# Tuning a minibinder against a heme biosynthesis enzyme

The target is an enzyme of heme biosynthesis from Cytophagales.

Target sequence: MANLNRISQLLDYINEDPDDPFNFYALAIEYQQQDKNRAKEYFELLLERFPLYLPTYFHAAVCFIEWQEFAKAGQIYKKGITLAQQQGNQHAERELRNAYLNFQLEYED

Starting binder: SPADEVVEAADELVEEARELAEGPVEGPDEVFGELADEIIEYLWDLSDELAALSPEAAAELYSDERYYELWMLLYEVEFELREIAREVKRR

The predicted pose of the binder on its target:
Amino acid sequence: MANLNRISQLLDYINEDPDDPFNFYALAIEYQQQDKNRAKEYFELLLERFPLYLPTYFHAAVCFIEWQEFAKAGQIYKKGITLAQQQGNQHAERELRNAYLNFQLEYED
Amino acid sequence: SPADEVVEAADELVEEARELAEGPVEGPDEVFGELADEIIEYLWDLSDELAALSPEAAAELYSDERYYELWMLLYEVEFELREIAREVKRR
Repeated sequence: MANLNRISQLLDYINEDPDDPFNFYALAIEYQQQDKNRAKEYFELLLERFPLYLPTYFHAAVCFIEWQEFAKAGQIYKKGITLAQQQGNQHAERELRNAYLNFQLEYED
Repeated sequence: SPADEVVEAADELVEEARELAEGPVEGPDEVFGELADEIIEYLWDLSDELAALSPEAAAELYSDERYYELWMLLYEVEFELREIAREVKRR
């Protein structure tokens, strides 16, 4: 269930600092449990406006899988893996590679 | 359980950050942002160390459910440290 108090806080934080991707990312996560349309909209915003914000990629891929947009989800995983490599984030790279492998086994025959 | 140990470590480290915030803090966004990054890296390392202890621990920690739970835990750590920084700035 969405945390309505946290959502209200995050909306205020976006008003104060509209260039911080974390606030949009937090909103997407909070909405993902209750309002999947809103969650998807915020993940799309993050991918468009903040493509270098690495935390987006795992959750956005999961979101697009739920919408059965498998080609898009695969693209998101691959972009996230490349970004994790570029940022030297070995843990995120490994986790995204494992998630992408599981996605391929399940959805890409 | 290994997964519970990672969650407990996160809770303890966030509480230590709250205790740090009780004193004077110069540049709280930078201080707590860097601390969040350090905590997140430690939790990843801890998860790997625990998974190396046995095949059973690895199976628990590297399951699809656990990957999602770990990413959610990292989100919560980031959110909490940012809230601590905001509270310091409001003083």

Every structure and change in binding described here comes from computational prediction rather than experiment.

## 1. D64G

The mutation D64G is predicted to be harmless. Asp64, on the binder's fourth helix, hydrogen-bonds to the target's Asn102, which glycine only grazes. That bond seems dispensable, though a new one from binder Tyr68 to target Gln32 may compensate. The starting design stays.

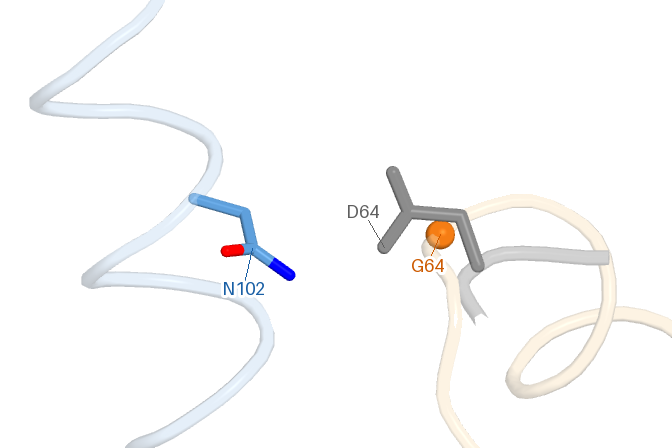
D64G beside target Asn102, with the old side chain gray, the new residue orange and the target blue. These views use one predicted model apiece and draw its polar contacts as dashes; some don't hold up in repeat predictions, and the text doesn't count them.

## 2. D48I

D48I is predicted to be severely harmful and is dropped. Asp48, on the binder's second helix, forms a salt bridge with target Arg94, whereas isoleucine hardly reaches Arg94 or nearby His91. Binder Asp64 and Tyr67 also lose their hydrogen bonds to the target. A greasy, branched side chain probably suits this charged spot poorly.

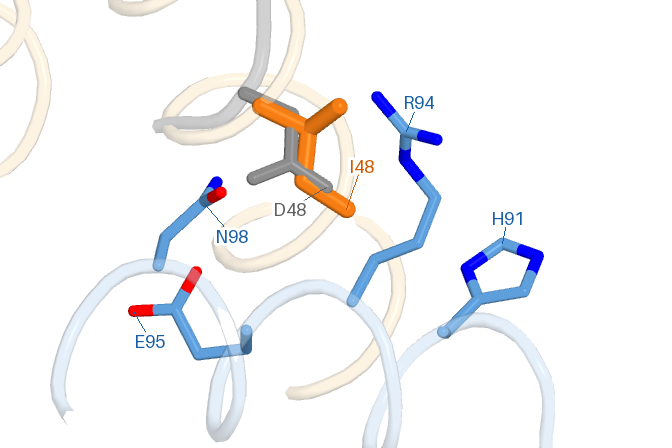
D48I near target His91, Arg94 and Glu95, with the old binder laid onto the new pose.

## 3. D48S

At the same position, D48S comes out as harmless in the prediction. Serine trades the salt bridge for a hydrogen bond to target Arg94. Set beside isoleucine, this suggests that a polar partner is enough, even without a charge. Asp48 remains in the binder.

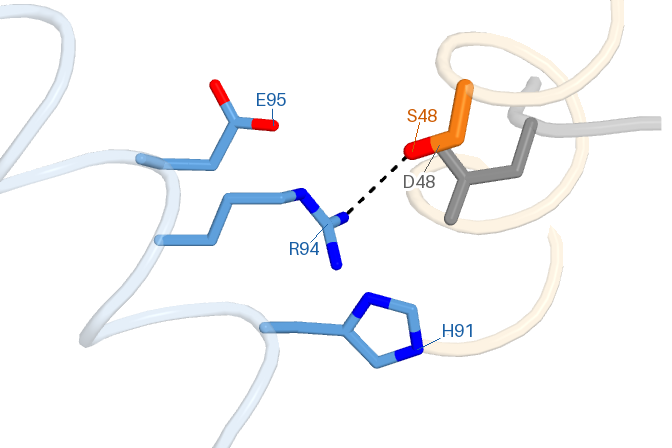
D48S with target His91, Arg94 and Glu95.

## 4. Y67R

Y67R is predicted to be helpful, and this candidate becomes the best design so far. Tyr67, on the binder's fourth helix, lies against target Glu95 and Asn98 and hydrogen-bonds to the latter. Arginine gives up that bond but keeps the packing, extends it to target Phe58 and Ala99, and forms a salt bridge with Glu95. The gain plausibly comes from a long stem that packs while delivering a complementary charge.

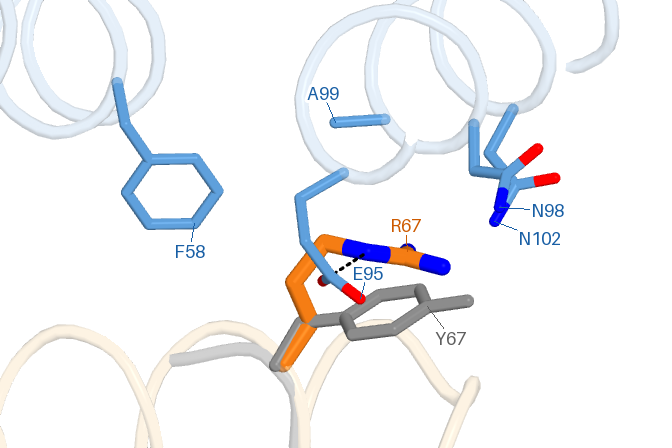
Y67R among target Phe58, Glu95, Asn98 and Ala99.

## 5. E83R

With Y67R in place, E83R is expected to be harmless, and is not kept. Glu83, late in the binder's fourth helix, rests on target Tyr13 and hydrogen-bonds to it. Arginine merely brushes Tyr13 and neighboring Gln9, so the glutamate's contacts apparently add little.

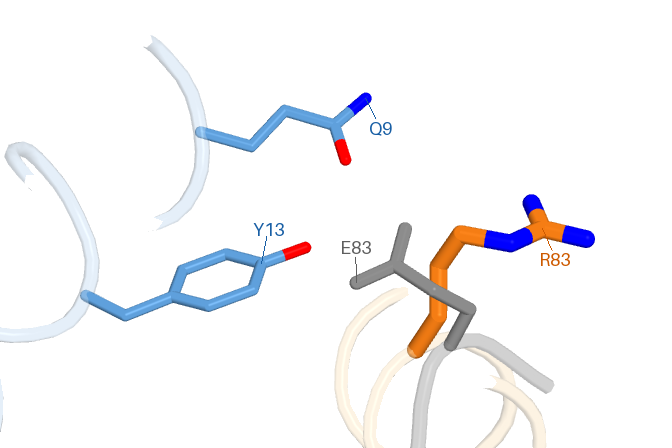
E83R beside target Gln9 and Tyr13.

## 6. D45T

The prediction for D45T is that it is harmless. Asp45, on the binder's second helix, hydrogen-bonds to target His91, while threonine makes only glancing contact. The bond looks expendable, but with no gain the aspartate stays.

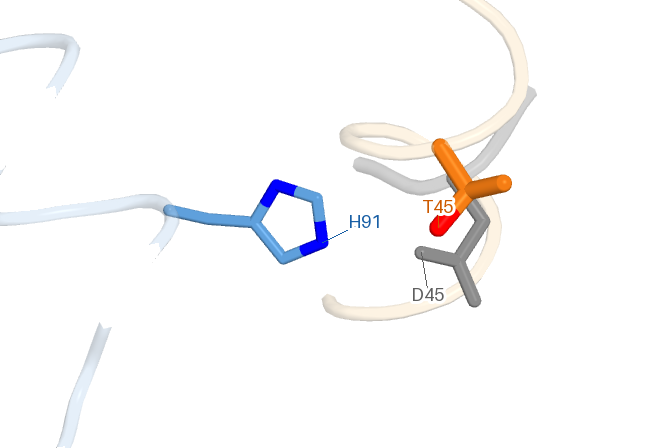
D45T next to target His91.

## 7. W71Y

W71Y is predicted to be harmless and is not adopted. Trp71, in the binder's fourth helix, sits against target Phe58, Ala92 and Glu95. Tyrosine keeps Phe58 and Glu95, although binder Arg67 slips off Phe58. A smaller ring seems to cover enough of this surface.

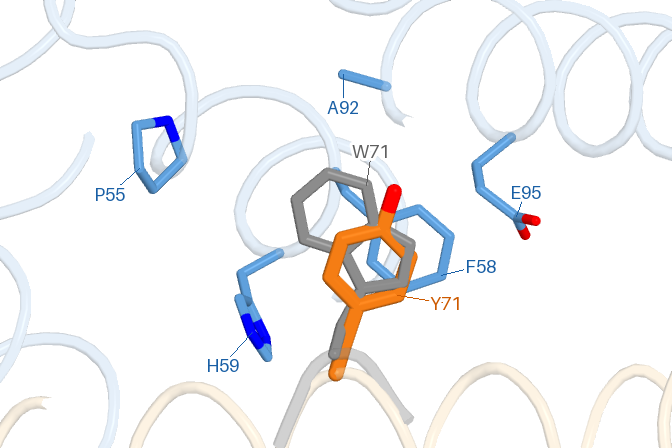
W71Y facing target Phe58, Ala92 and Glu95.

## 8. W71M

Methionine at that position, W71M, is also modelled as harmless. Of the tryptophan's target partners it retains only Phe58. Hydrophobic contact with that ring, common to all three side chains, may be all the position needs. The binder keeps Trp71.

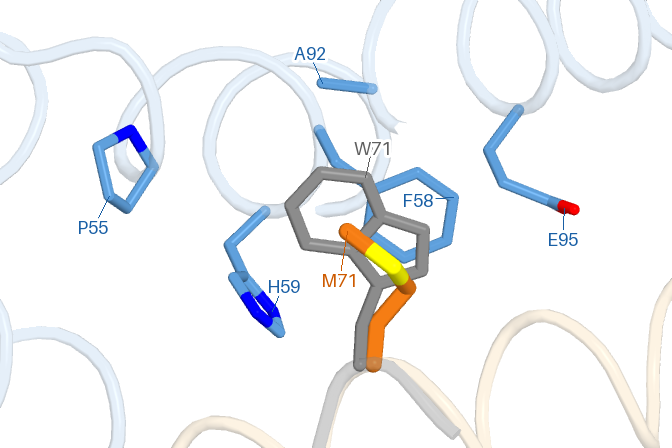
W71M facing target Phe58, Ala92 and Glu95.

## 9. W44H

W44H registers as harmless in the prediction and is set aside. Trp44, on the binder's second helix, leans on target His91, and histidine does the same. The bulk of the indole appears unnecessary for that contact.

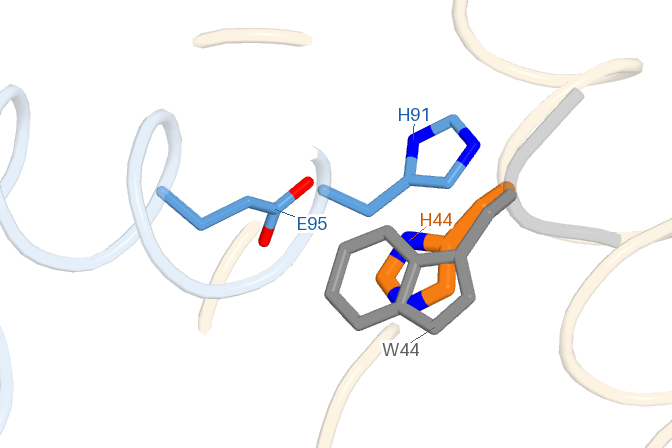
W44H with target His91 and Glu95.

## 10. S47R

S47R is predicted to be helpful, and it joins Y67R in the best design so far. Ser47, on the binder's second helix, has no lasting contact with the target, but arginine is long enough to form a salt bridge with target Glu95. Binder Trp71 also gains a hydrogen bond to Glu95 and contact with target His59, while binder Met72 leaves His59 and Arg67 leaves target Asn98. Amid this shuffling, the added charge pairing is the likeliest source of the benefit.

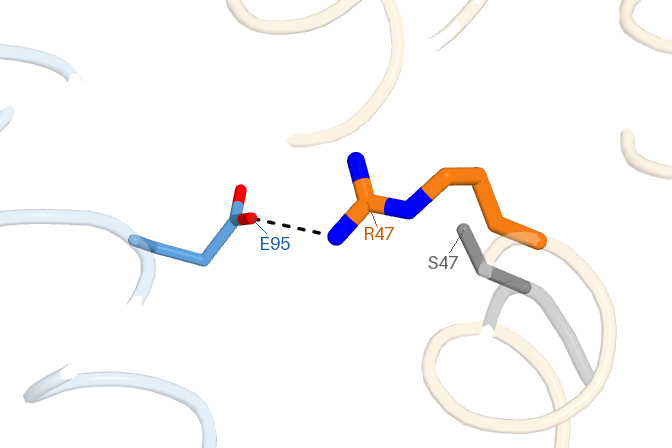
S47R beside target Glu95.

## 11. D64E

D64E is computed to be harmless and is not carried forward. Binder Asp64 hydrogen-bonds to target Asn102 but also sits near the like charge of target Glu106. Glutamate loses both the bond and that close approach. The effects may cancel, or, as glycine suggested, the position may matter little.

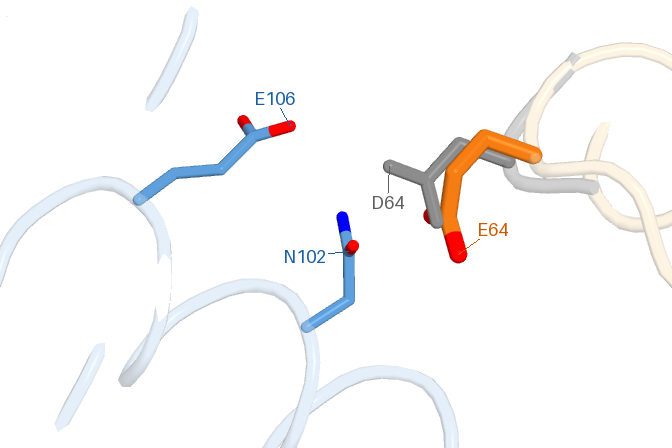
D64E near target Asn102 and Glu106.

## 12. D45N

The prediction rates D45N harmless. Asparagine preserves the hydrogen bond to target His91 without the charge, agreeing with the threonine result that no acid is needed here. The best design so far is unchanged.

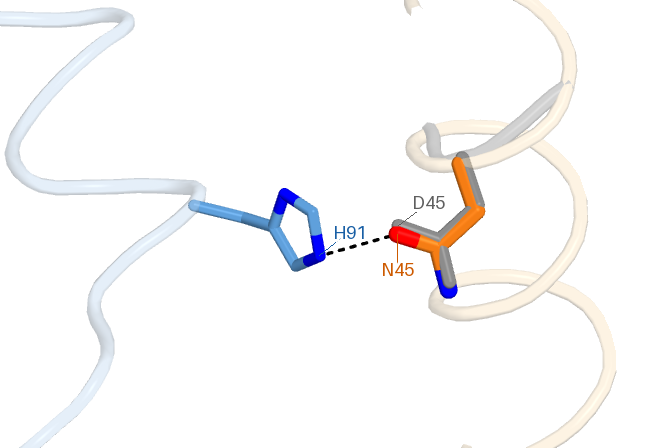
D45N next to target His91.

## 13. E41L

E41L is predicted to be harmless and goes no further. Glu41, on the binder's second helix, hydrogen-bonds to target His91, which leucine scarcely meets. As at binder position 45, an individual bond to this histidine seems to count for little.

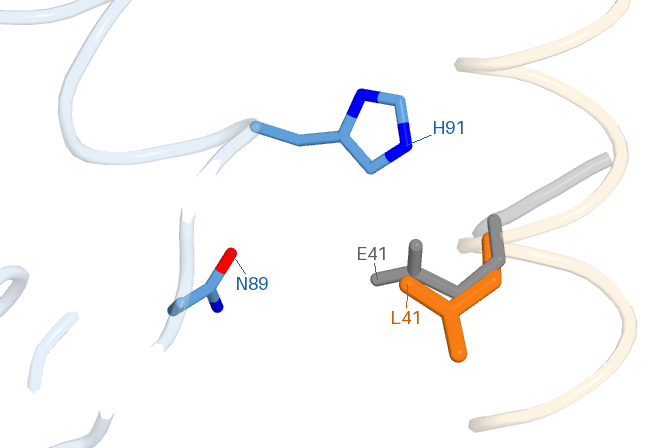
E41L near target Asn89 and His91.

## 14. Y75H

Y75H is predicted to be harmful, so the tyrosine stays. On the binder's fourth helix, Tyr75 nestles among target Phe22, Tyr25, Ala26 and Ile29 and hydrogen-bonds to target Arg6 and Glu30. Histidine keeps the packing but loses those bonds, presumably because it is too short. That points to the tyrosine hydroxyl, though binder Trp71 also loses its hydrogen bond to target Glu95.

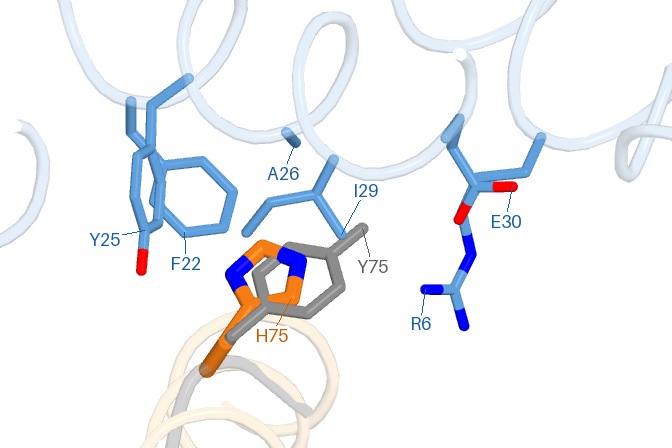
Y75H among target Arg6, Phe22, Tyr25, Ala26, Ile29 and Glu30.

## 15. Y75E

Y75E, at the same site, is expected to be very harmful and is discarded. The binder can no longer be placed reliably, so there are no new contacts to read. A carboxylate would probably be costly to bury in this largely hydrophobic pocket, especially beside target Glu30.

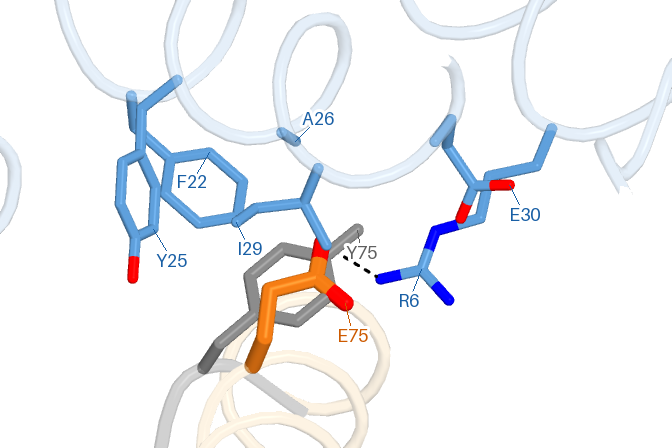
Y75E with target Arg6, Phe22, Tyr25, Ala26, Ile29 and Glu30.

## 16. F79W

F79W is modelled as harmless. Phe79, a helical turn beyond Tyr75 on the binder, presses against target Arg6, Leu10 and Phe22. Tryptophan holds these and spreads to target Gln9 and Tyr13. The wider footprint brings no clear predicted gain, and phenylalanine is retained.

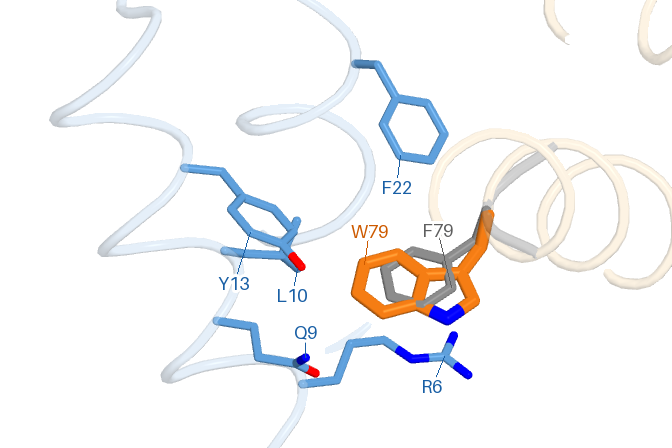
F79W against target Arg6, Gln9, Leu10, Tyr13 and Phe22.

## 17. F79N

F79N is predicted to be strongly harmful and is rejected. No trustworthy arrangement of the complex emerges. Since either large aromatic serves here, small, polar asparagine most likely fails to cover the hydrophobic surface of target Leu10 and Phe22.

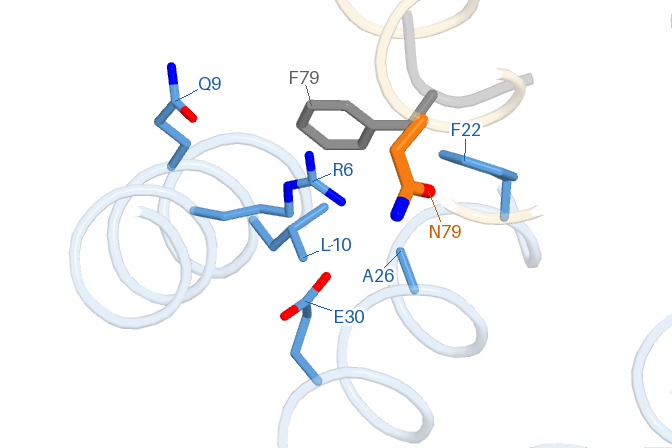
F79N laid onto the earlier design's pose, near target Arg6, Leu10 and Phe22.

## 18. E41R

The charge reversal E41R is predicted to be harmless, and is left out. The hydrogen bond to target His91 disappears, and arginine finds no stable partner. With acidic, hydrophobic and basic residues faring alike, binder position 41 looks permissive.

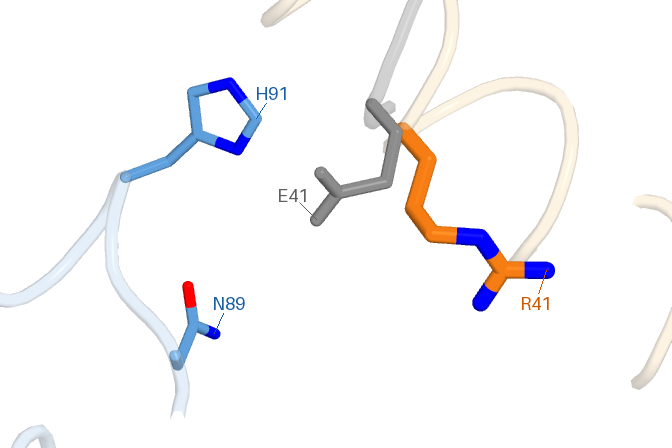
E41R near target Asn89 and His91.

## 19. R86K

R86K comes through the prediction as harmless. Arg86, near the end of the binder's fourth helix, lies on target Tyr13 and forms a salt bridge with target Glu16. Lysine keeps only the packing, suggesting that this outlying bridge is optional. Arginine stays.

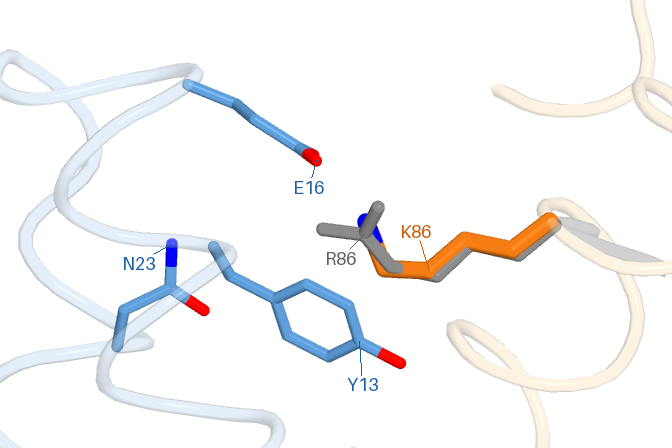
R86K with target Tyr13, Glu16 and Asn23.

## The final design and what the target wants

The best design overall is candidate 10, carrying S47R/Y67R. It is predicted to bind far better than the starting design, with a confidently modelled interface.

Final binder: SPADEVVEAADELVEEARELAEGPVEGPDEVFGELADEIIEYLWDLRDELAALSPEAAAELYSDERRYELWMLLYEVEFELREIAREVKRR

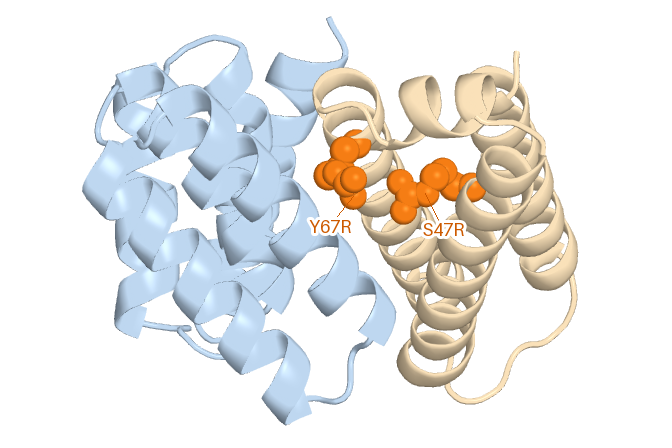
The final complex, with the target pale blue, the binder pale orange and the S47R/Y67R side chains as orange spheres.

The predictions favor aromatic anchors at binder positions 75 and 79, on the hydrophobic patch around target Phe22. Tyrosine does best of the residues tried at 75, where it both packs and hydrogen-bonds to target Arg6 and Glu30. Position 79 accepts phenylalanine or tryptophan.

They also favor arginines at binder positions 47 and 67, both paired with target Glu95, and a small polar residue at 48, aspartate or serine, facing target Arg94. Added positive charge seems to pay only where it finds a partner, since arginine at 41 or 83 gains nothing.

There is more freedom elsewhere. Binder position 71 accepts tryptophan, tyrosine or methionine against target Phe58, and positions 41, 44, 45, 64, 83 and 86 tolerate the mutations tried, at least one at a time. The changes to avoid, by these predictions, are a branched hydrophobic residue such as isoleucine at 48, histidine or especially glutamate at 75, and a small polar residue such as asparagine at 79.